Shaping a nanobody against a DUF943 family protein

The site on this DUF943 family protein from Enterobacterales posed a problem of mixed chemistry. Aromatic rings and methionines lay among charged side chains and exposed backbone groups, so a binder had to cover greasy surface while finding partners for the polar atoms it took out of water. All structures here were predicted, and all binding outcomes were computed from them rather than measured.

The target sequence was: MKTNLKATLIVLSLFFLTSASYVSWLDSTPVKIIAVHQEENFSEVLVRYFPITDTGKIKWWAKNKELLKNKYTIPSPGSNGNFYINFWDFGEGYKEQGKYDRRCFADMMPLKNCIDKNAVFSVENGRDGSILFTVYDGTYHMESGGEVKKLKTNQINLF

The starting nanobody was: QVQLVESVGGLVQPGDSLRLSCAASGPTSSVYKYAWFRQVPGKEREFVSHILWNGITEYADSVEGRFTISRDSAKRTVYLQMNTLAPEDTAAYYCAASIAKTYAVEYPNAYHSWGQGTLVTVSS

The two are predicted to dock like this:
């Protein structure tokens, strides 16, 4: 039993390292922006290969915010200075609305102008010029100095 | 609605160049992007290239490096310079315009106005 403990720990360690390497590889895959739909101060960004970790998502935004600004003119703040950027996994692509609760885009001709609602990330401004990130299970706050802090999980993600 | 008229295409040999133009008329100030698509009979329309209001361009992989899209705002004209033409470039070429701020550039239903098309034939 004890002579097999070292072998067991080695096998578990190799499995963990392999799994961690796979996750890191997925997060490093170049994100593909398929489309951007703009309506007033709401930007709906359709993506493939979006990072799967919270850190990966926030790092991607920080690295690519100038691209988003220069190529797509996002953020696009409203008259009150507020903006909302929603990221959707493109999945199987544009579909008809059919009988499903899908996100449809009026700026495209029907019928294949809708997507499945696979939300993966959101970015909006806070009151003090800070940035709020929404992920699967919570919200992160980035201050003007670039420090990022996860907010207390007191059921803020009820949306 | 914006109206689009493509130039006359042509019959060319492999390796030749050809320049298509697309004259736009009507409320062209509302156009966010122009594109070229092409269609071989029996197939769906295929994205070739687009140009945005801010001058950013994109190309299908099959034509990148050989084709160049450009526009002349004063003449209200969009061009497609096609170099190093091959038989597989034989198609009807269509000019398209979109009045929406949508960057779904490869999808025909993102475009609101279309030309009638012009035939380009590259002999085999």
């Amino acid at each position: 039993m004890k002579t097999n403990l070292k072998a067991t720990l080695i096998v578990l360690s190799l499995f963990f390292l392999t799994s961690a390497s796979y996750v890191s590889w997925l997060d490093s895959t170049p994100v593909k922006i398929i489309a951007v739909h703009q309506e007033e101060n709401f930007s709906e960004v359709l993506v493939r290969y979006f990072p799967i970790t919270d850190t990966g998502k926030i790092k991607w935004w920080a690295k690519n915010k100038e691209l988003l600004k220069n190529k797509y003119t996002i953020p696009s703040p409203g008259s009150n200075g507020n903006f909302y950027i929603n990221f959707w996994d493109f999945g199987e692509g544009y579909k008809e609305q059919g009988k499903y609760d899908r996100r449809c885009f009026a700026d495209m001709m029907p019928l294949k102008n809708c997507i499945d609602k696979n939300a993966v990330f959101s970015v909006e401004n806070g009151r003090d010029g800070s940035i709020l990130f929404t992920v699967y299970d919570g919200t992160y706050h980035m201050e003007s100095g670039g420090e990022v802090k996860k907010l207390k999980t007191n059921q803020i993600n009820l949306f | 609605q914006v109206q689009l008229v493509e130039s006359v295409g042509g019959l060319v040999q492999p390796g030749d160049s050809l320049r298509l133009s697309c004259a736009a008329s009507g409320p062209t100030s509302s156009v966010y992007k122009y594109a070229w698509f092409r269609q071989v009979p029996g197939k769906e329309r295929e994205f070739v290239s687009h140009i945005l209001w801010n001058g950013i361009t994109e190309y299908a992989d099959s034509v990148e490096g050989r084709f160049t899209i450009s526009r002349d705002s004063a003449k209200r004209t969009v061009y497609l310079q096609m170099n190093t033409l091959a038989p597989e470039d034989t198609a009807a070429y269509y000019c398209a315009a979109s009045i929406a701020k949508t960057y779904a550039v490869e999808y025909p239903n993102a475009y609101h106005s279309w030309g009638q098309g012009t035939l380009v034939t590259v002999s085999s």

Residues are numbered sequentially along each chain, not by an antibody scheme. Each variant was made from the best design up to that point, called the parent sequence.

Histidine in place of Lys33 in CDR1, with phenylalanine in place of Tyr107 in CDR3, yielded a binder predicted to grip the target more firmly than the starting sequence. Position 33 made no steady contact before or after. Phe107 kept the tyrosine's contacts with target Phe90 and Tyr94 and added Ile34, while binder Thr102 gained hydrogen bonds to target Val36 and His37. A ring without a hydroxyl plausibly suited this hydrophobic patch, though neither change was tested alone. Both were carried forward.

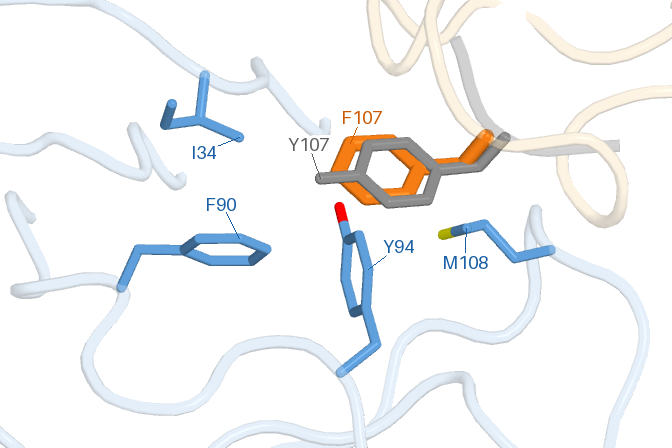
Phenylalanine (orange) in place of Tyr107 (gray), beside target Ile34, Phe90 and Tyr94 (blue). Here and below, any dashes link polar atoms that lie close in one sampled model; a bond that most other predictions lack is treated as absent in the text.

Tyrosine in place of Phe107, with tryptophan in place of Tyr111 in CDR3, weakened the predicted interaction. Either ring at 111 only grazed target Met109, and binder Thr102 lost its new hydrogen bonds. The restored tyrosine also reached target Ile34, so that contact alone could not explain a preference for phenylalanine.

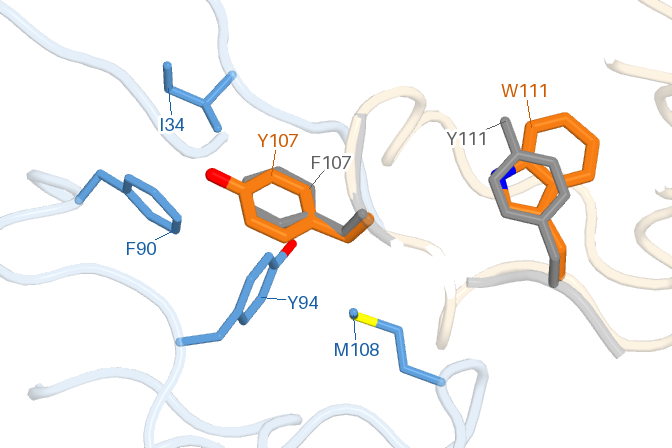
Tyrosine in place of Phe107 and tryptophan in place of Tyr111, with target Ile34, Phe90 and Tyr94.

Leucine in place of Lys101 in CDR3, with tyrosine in place of Phe107, left the modelled affinity far lower than before. Lys101 had lightly touched target Gln38 and Asp107, whereas leucine brushed only the aspartate. Tyrosine kept the ring's contacts and added target Met108. Losing a positive charge near an acid may have mattered, but the contacts did not explain so large a fall.

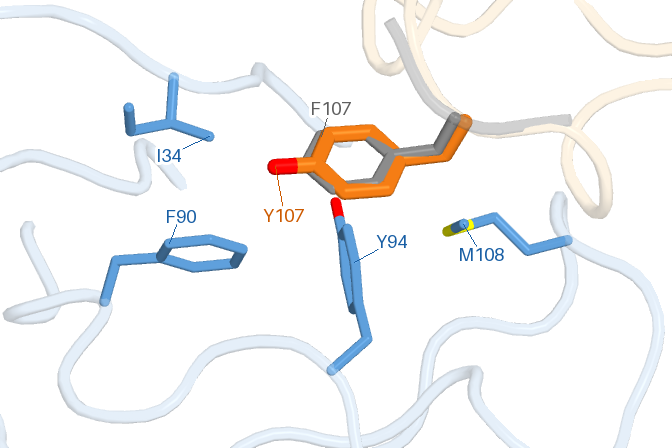
Tyrosine in place of Phe107, with target Ile34, Phe90, Tyr94 and Met108.

Aspartate in place of Ile56 in CDR2, with methionine in place of Tyr111, gave a binder expected to hold far less firmly than the parent sequence. Ile56 had lain at the edge of target Asn70 and Lys71, and Tyr111 near target Met109. The variant could not be placed reliably on the target, so its contacts were unknown.

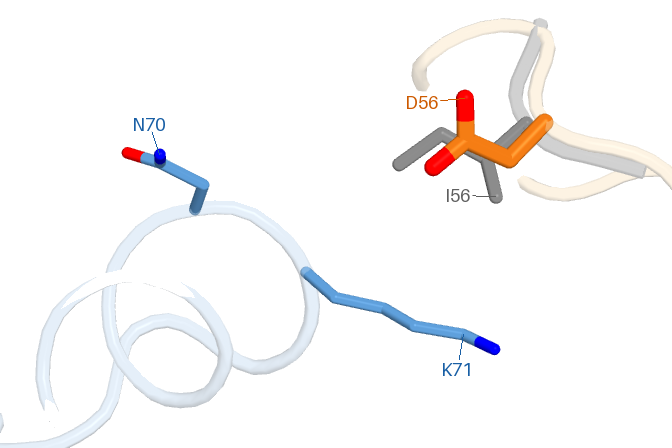
Aspartate in place of Ile56, with target Asn70 and Lys71.

Serine in place of Tyr103 and arginine in place of His112, both in CDR3, greatly weakened the computed interaction. Tyr103 had rested against target Val36 and Tyr72 while pairing its backbone with that of Val36. Serine still touched Tyr72 and hydrogen-bonded to Val36, but lost both the backbone pairing and the packing against the valine. Arginine preserved the contact with target Met109, making the missing ring the likelier cause.

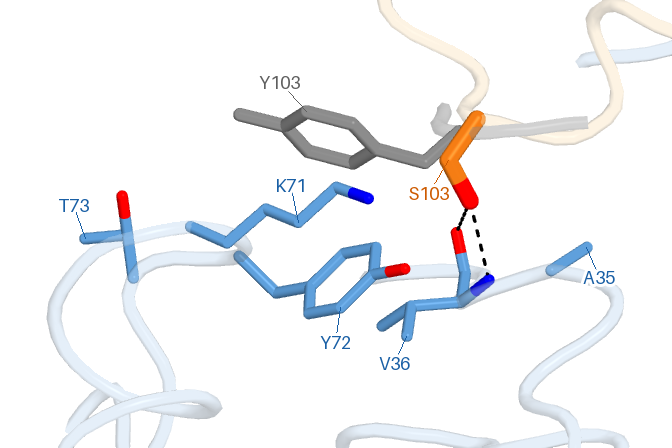
Serine in place of Tyr103, with target Val36 and Tyr72.

Glutamine in place of Glu58 in CDR2, with leucine in place of Tyr111, left predicted affinity much lower. Glu58 had formed a salt bridge with target Lys71, whereas glutamine, similar in size but neutral, found no steady partner. Position 111 still only skimmed target Met109, although binder Ala104 and His112 lost their contacts with the target methionines. The lost charge pair probably contributed.

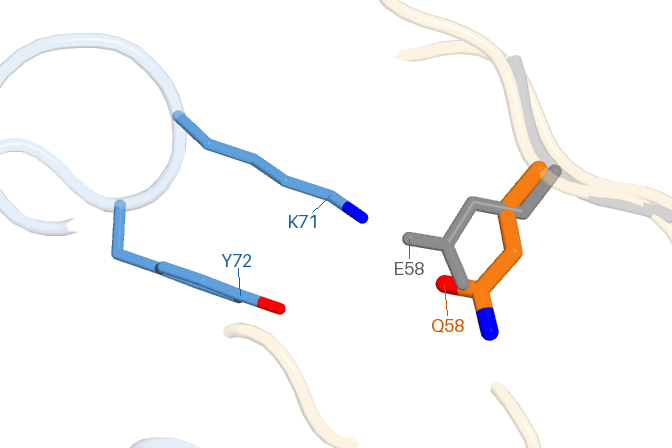
Glutamine in place of Glu58, with target Lys71 and Tyr72.

Arginine in place of Lys101 and leucine in place of Thr102, neighbours in CDR3, yielded a binder predicted to grip more firmly. Where lysine had made only glancing contact, Arg101 lay against target Gln38 and Thr73 and paired backbones with Gln38. It also hydrogen-bonded to target Ser76 and the backbone of Tyr72 and Thr73, as suits a long side chain with several donors. Leucine gave up the threonine's hydrogen bonds but nestled against target His37, Asp107 and Met108. The two changes shared the credit, and both joined the parent sequence.

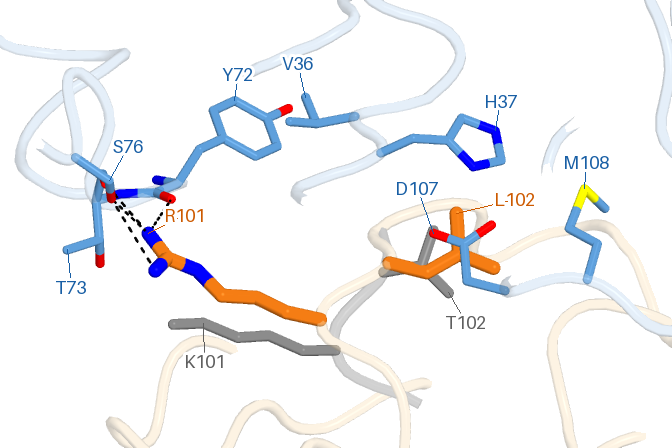
Arginine in place of Lys101 and leucine in place of Thr102, with target His37, Tyr72, Thr73, Ser76, Asp107 and Met108.

Serine in place of Ile56, with aspartate in place of Ala100 in CDR3, sharply weakened the modelled interaction. The short serine lost the isoleucine's contact with target Lys71. Ala100 had sat against target Asp107, but aspartate scarcely reached it, and binder His112 lost its hydrogen bond to that residue's backbone. Repulsion between the two acids was a reasonable inference.

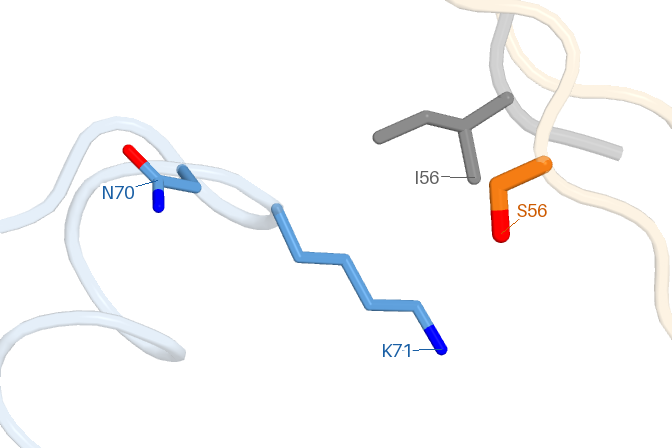
Serine in place of Ile56, with target Asn70 and Lys71.

Prolines in place of Arg101 and Tyr103 left the expected affinity far below that of the parent sequence. No trustworthy arrangement of the complex emerged. The original residues had paired backbones with target Gln38 and Val36, and proline, which lacks an amide hydrogen and restricts the chain, probably disrupted that pairing.

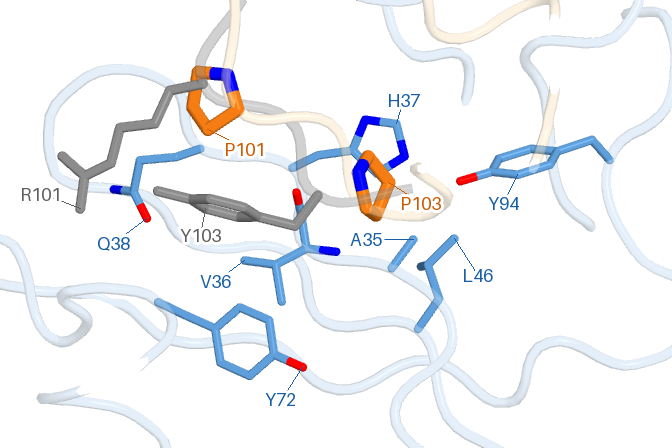
Prolines in place of Arg101 and Tyr103, laid onto the parent's pose beside target Val36, His37 and Gln38.

Glutamine in place of Glu58, with methionine in place of Phe107, produced a much looser predicted grip. The salt bridge to target Lys71 vanished again. Methionine kept target Tyr94 but missed Ile34 and Phe90, suggesting that a flexible hydrophobic chain covered this patch less well than a broad ring.

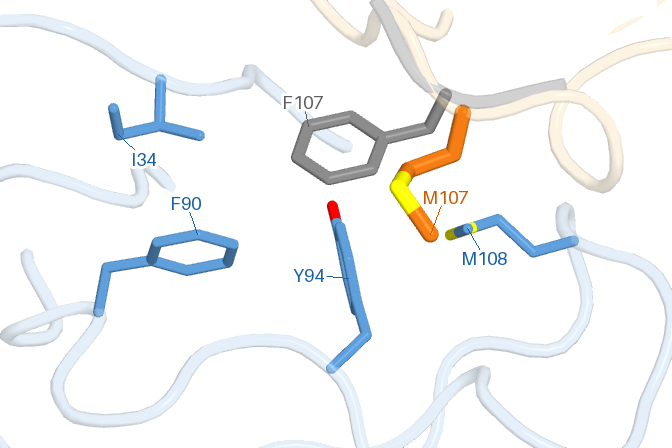
Methionine in place of Phe107, with target Ile34, Phe90 and Tyr94.

Isoleucine in place of Leu102, with tyrosine in place of His112, weakened the computed interaction. Isoleucine touched the same target residues as leucine. Tyrosine stayed against target Met109 but lacked the histidine's hydrogen bond to the backbone of target Asp107. Either that loss or the altered branching at 102 could have been responsible.

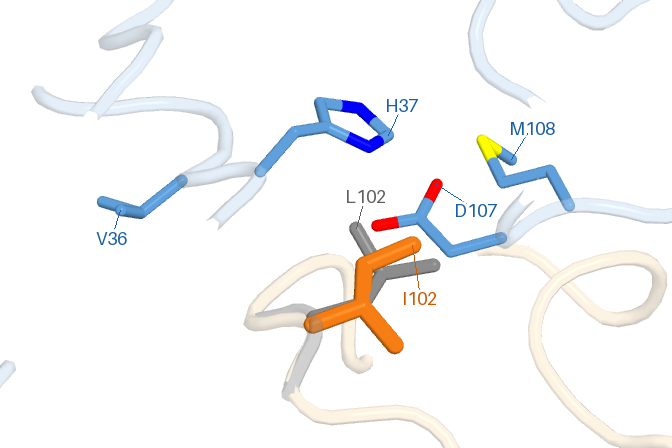
Isoleucine in place of Leu102, with target His37, Asp107 and Met108.

Methionine in place of Leu102, with aspartate in place of Phe107, left modelled affinity far lower. Methionine retained the leucine's partners. The new aspartate touched target Tyr94 and Met108 but lost Ile34 and Phe90, and binder Arg101 and Asn109 shed some hydrogen bonds. Pressing a charge against a hydrophobic patch was probably costly.

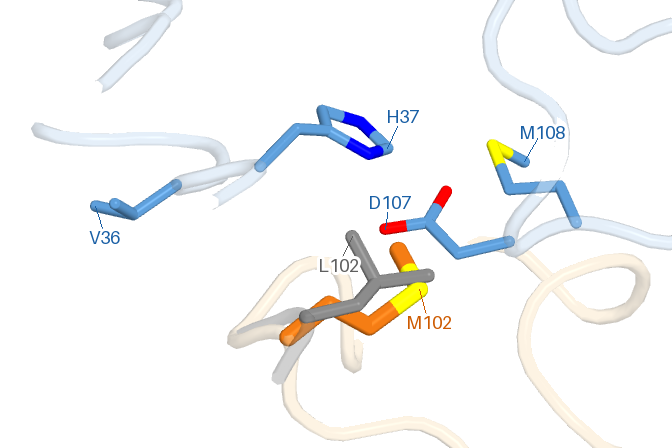
Methionine in place of Leu102, with target His37, Asp107 and Met108.

Proline in place of Ala100, with glutamine in place of Leu102, yielded a binder predicted to hold far less firmly. Proline still met target Asp107, but the polar glutamine lost target Met108. Binder Arg101 also lost its backbone pairing with target Gln38, and Ile56 its contact with target Lys71, hinting that the binder sat differently.

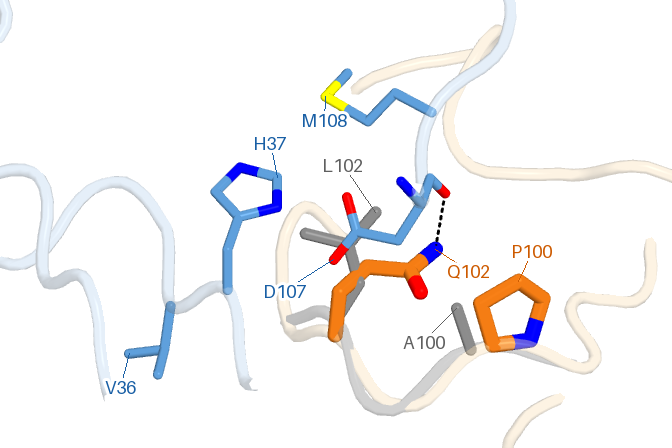
Proline in place of Ala100 and glutamine in place of Leu102, with target His37, Asp107 and Met108.

Isoleucine in place of Tyr103, with serine in place of Asn109 in CDR3, greatly weakened the predicted interaction. Both positions kept their backbone pairing. However, isoleucine no longer packed against target Val36, and serine lost the asparagine's further hydrogen bonds to the backbone of target Met109 and Lys112. Backbone pairing alone was apparently not enough.

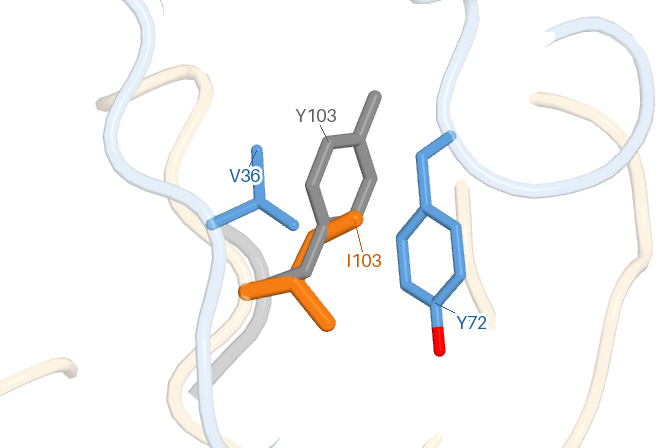
Isoleucine in place of Tyr103, with target Val36 and Tyr72.

Threonine in place of Leu102, with phenylalanine in place of Tyr103, left computed affinity much lower. Phenylalanine reproduced the tyrosine's contacts. Threonine hydrogen-bonded to target His37 and Asp107 but lost Met108, while binder Arg101 and Ile56 let go of target Gln38 and Lys71, respectively. Leucine may have helped seat the neighbouring arginine, though a role for the tyrosine hydroxyl could not be excluded.

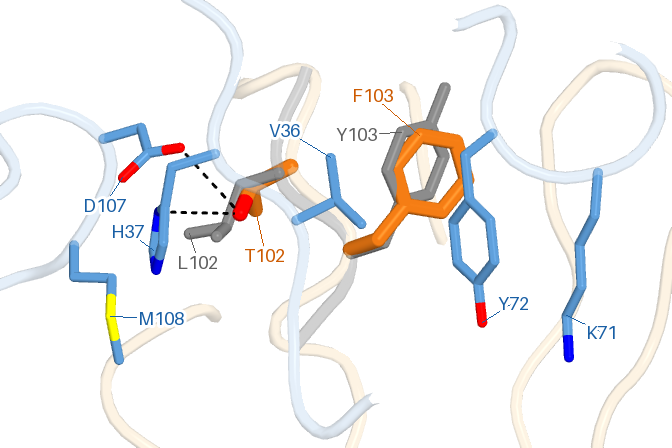
Threonine in place of Leu102 and phenylalanine in place of Tyr103, with target Val36, His37, Tyr72, Asp107 and Met108.

The best design was therefore the seventh variant, carrying His33, Arg101, Leu102 and Phe107. It was predicted to bind far better than the starting nanobody, with a confidently modelled interface.

Its sequence was: QVQLVESVGGLVQPGDSLRLSCAASGPTSSVYHYAWFRQVPGKEREFVSHILWNGITEYADSVEGRFTISRDSAKRTVYLQMNTLAPEDTAAYYCAASIARLYAVEFPNAYHSWGQGTLVTVSS

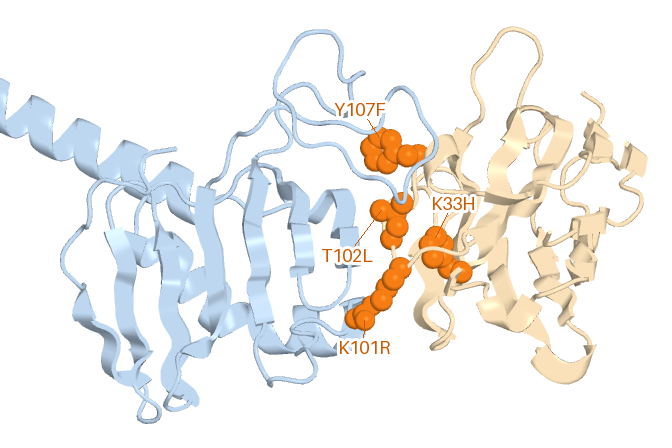
The whole final complex, with the target pale blue, the binder pale orange and the side chains that differ from the start as orange spheres.

Because changes came in pairs, preferences at single positions remained inferences. The predictions favored an interface carried mainly by CDR3: arginine at 101 to reach polar groups, leucine at 102 to cover target His37 and Met108, tyrosine at 103 against target Val36 and Tyr72, and phenylalanine at 107 on the hydrophobic patch. They also favored keeping the binder's small Ala100, its hydrogen-bonding Asn109 and His112, and its hydrophobic Ile56 and acidic Glu58 beside target Lys71. They disfavored variants with aspartate at binder positions 56, 100 or 107, a neutral residue at 58, a replacement for Tyr111, no ring at 103 or 107, or proline in the stretch that paired with the target's strand.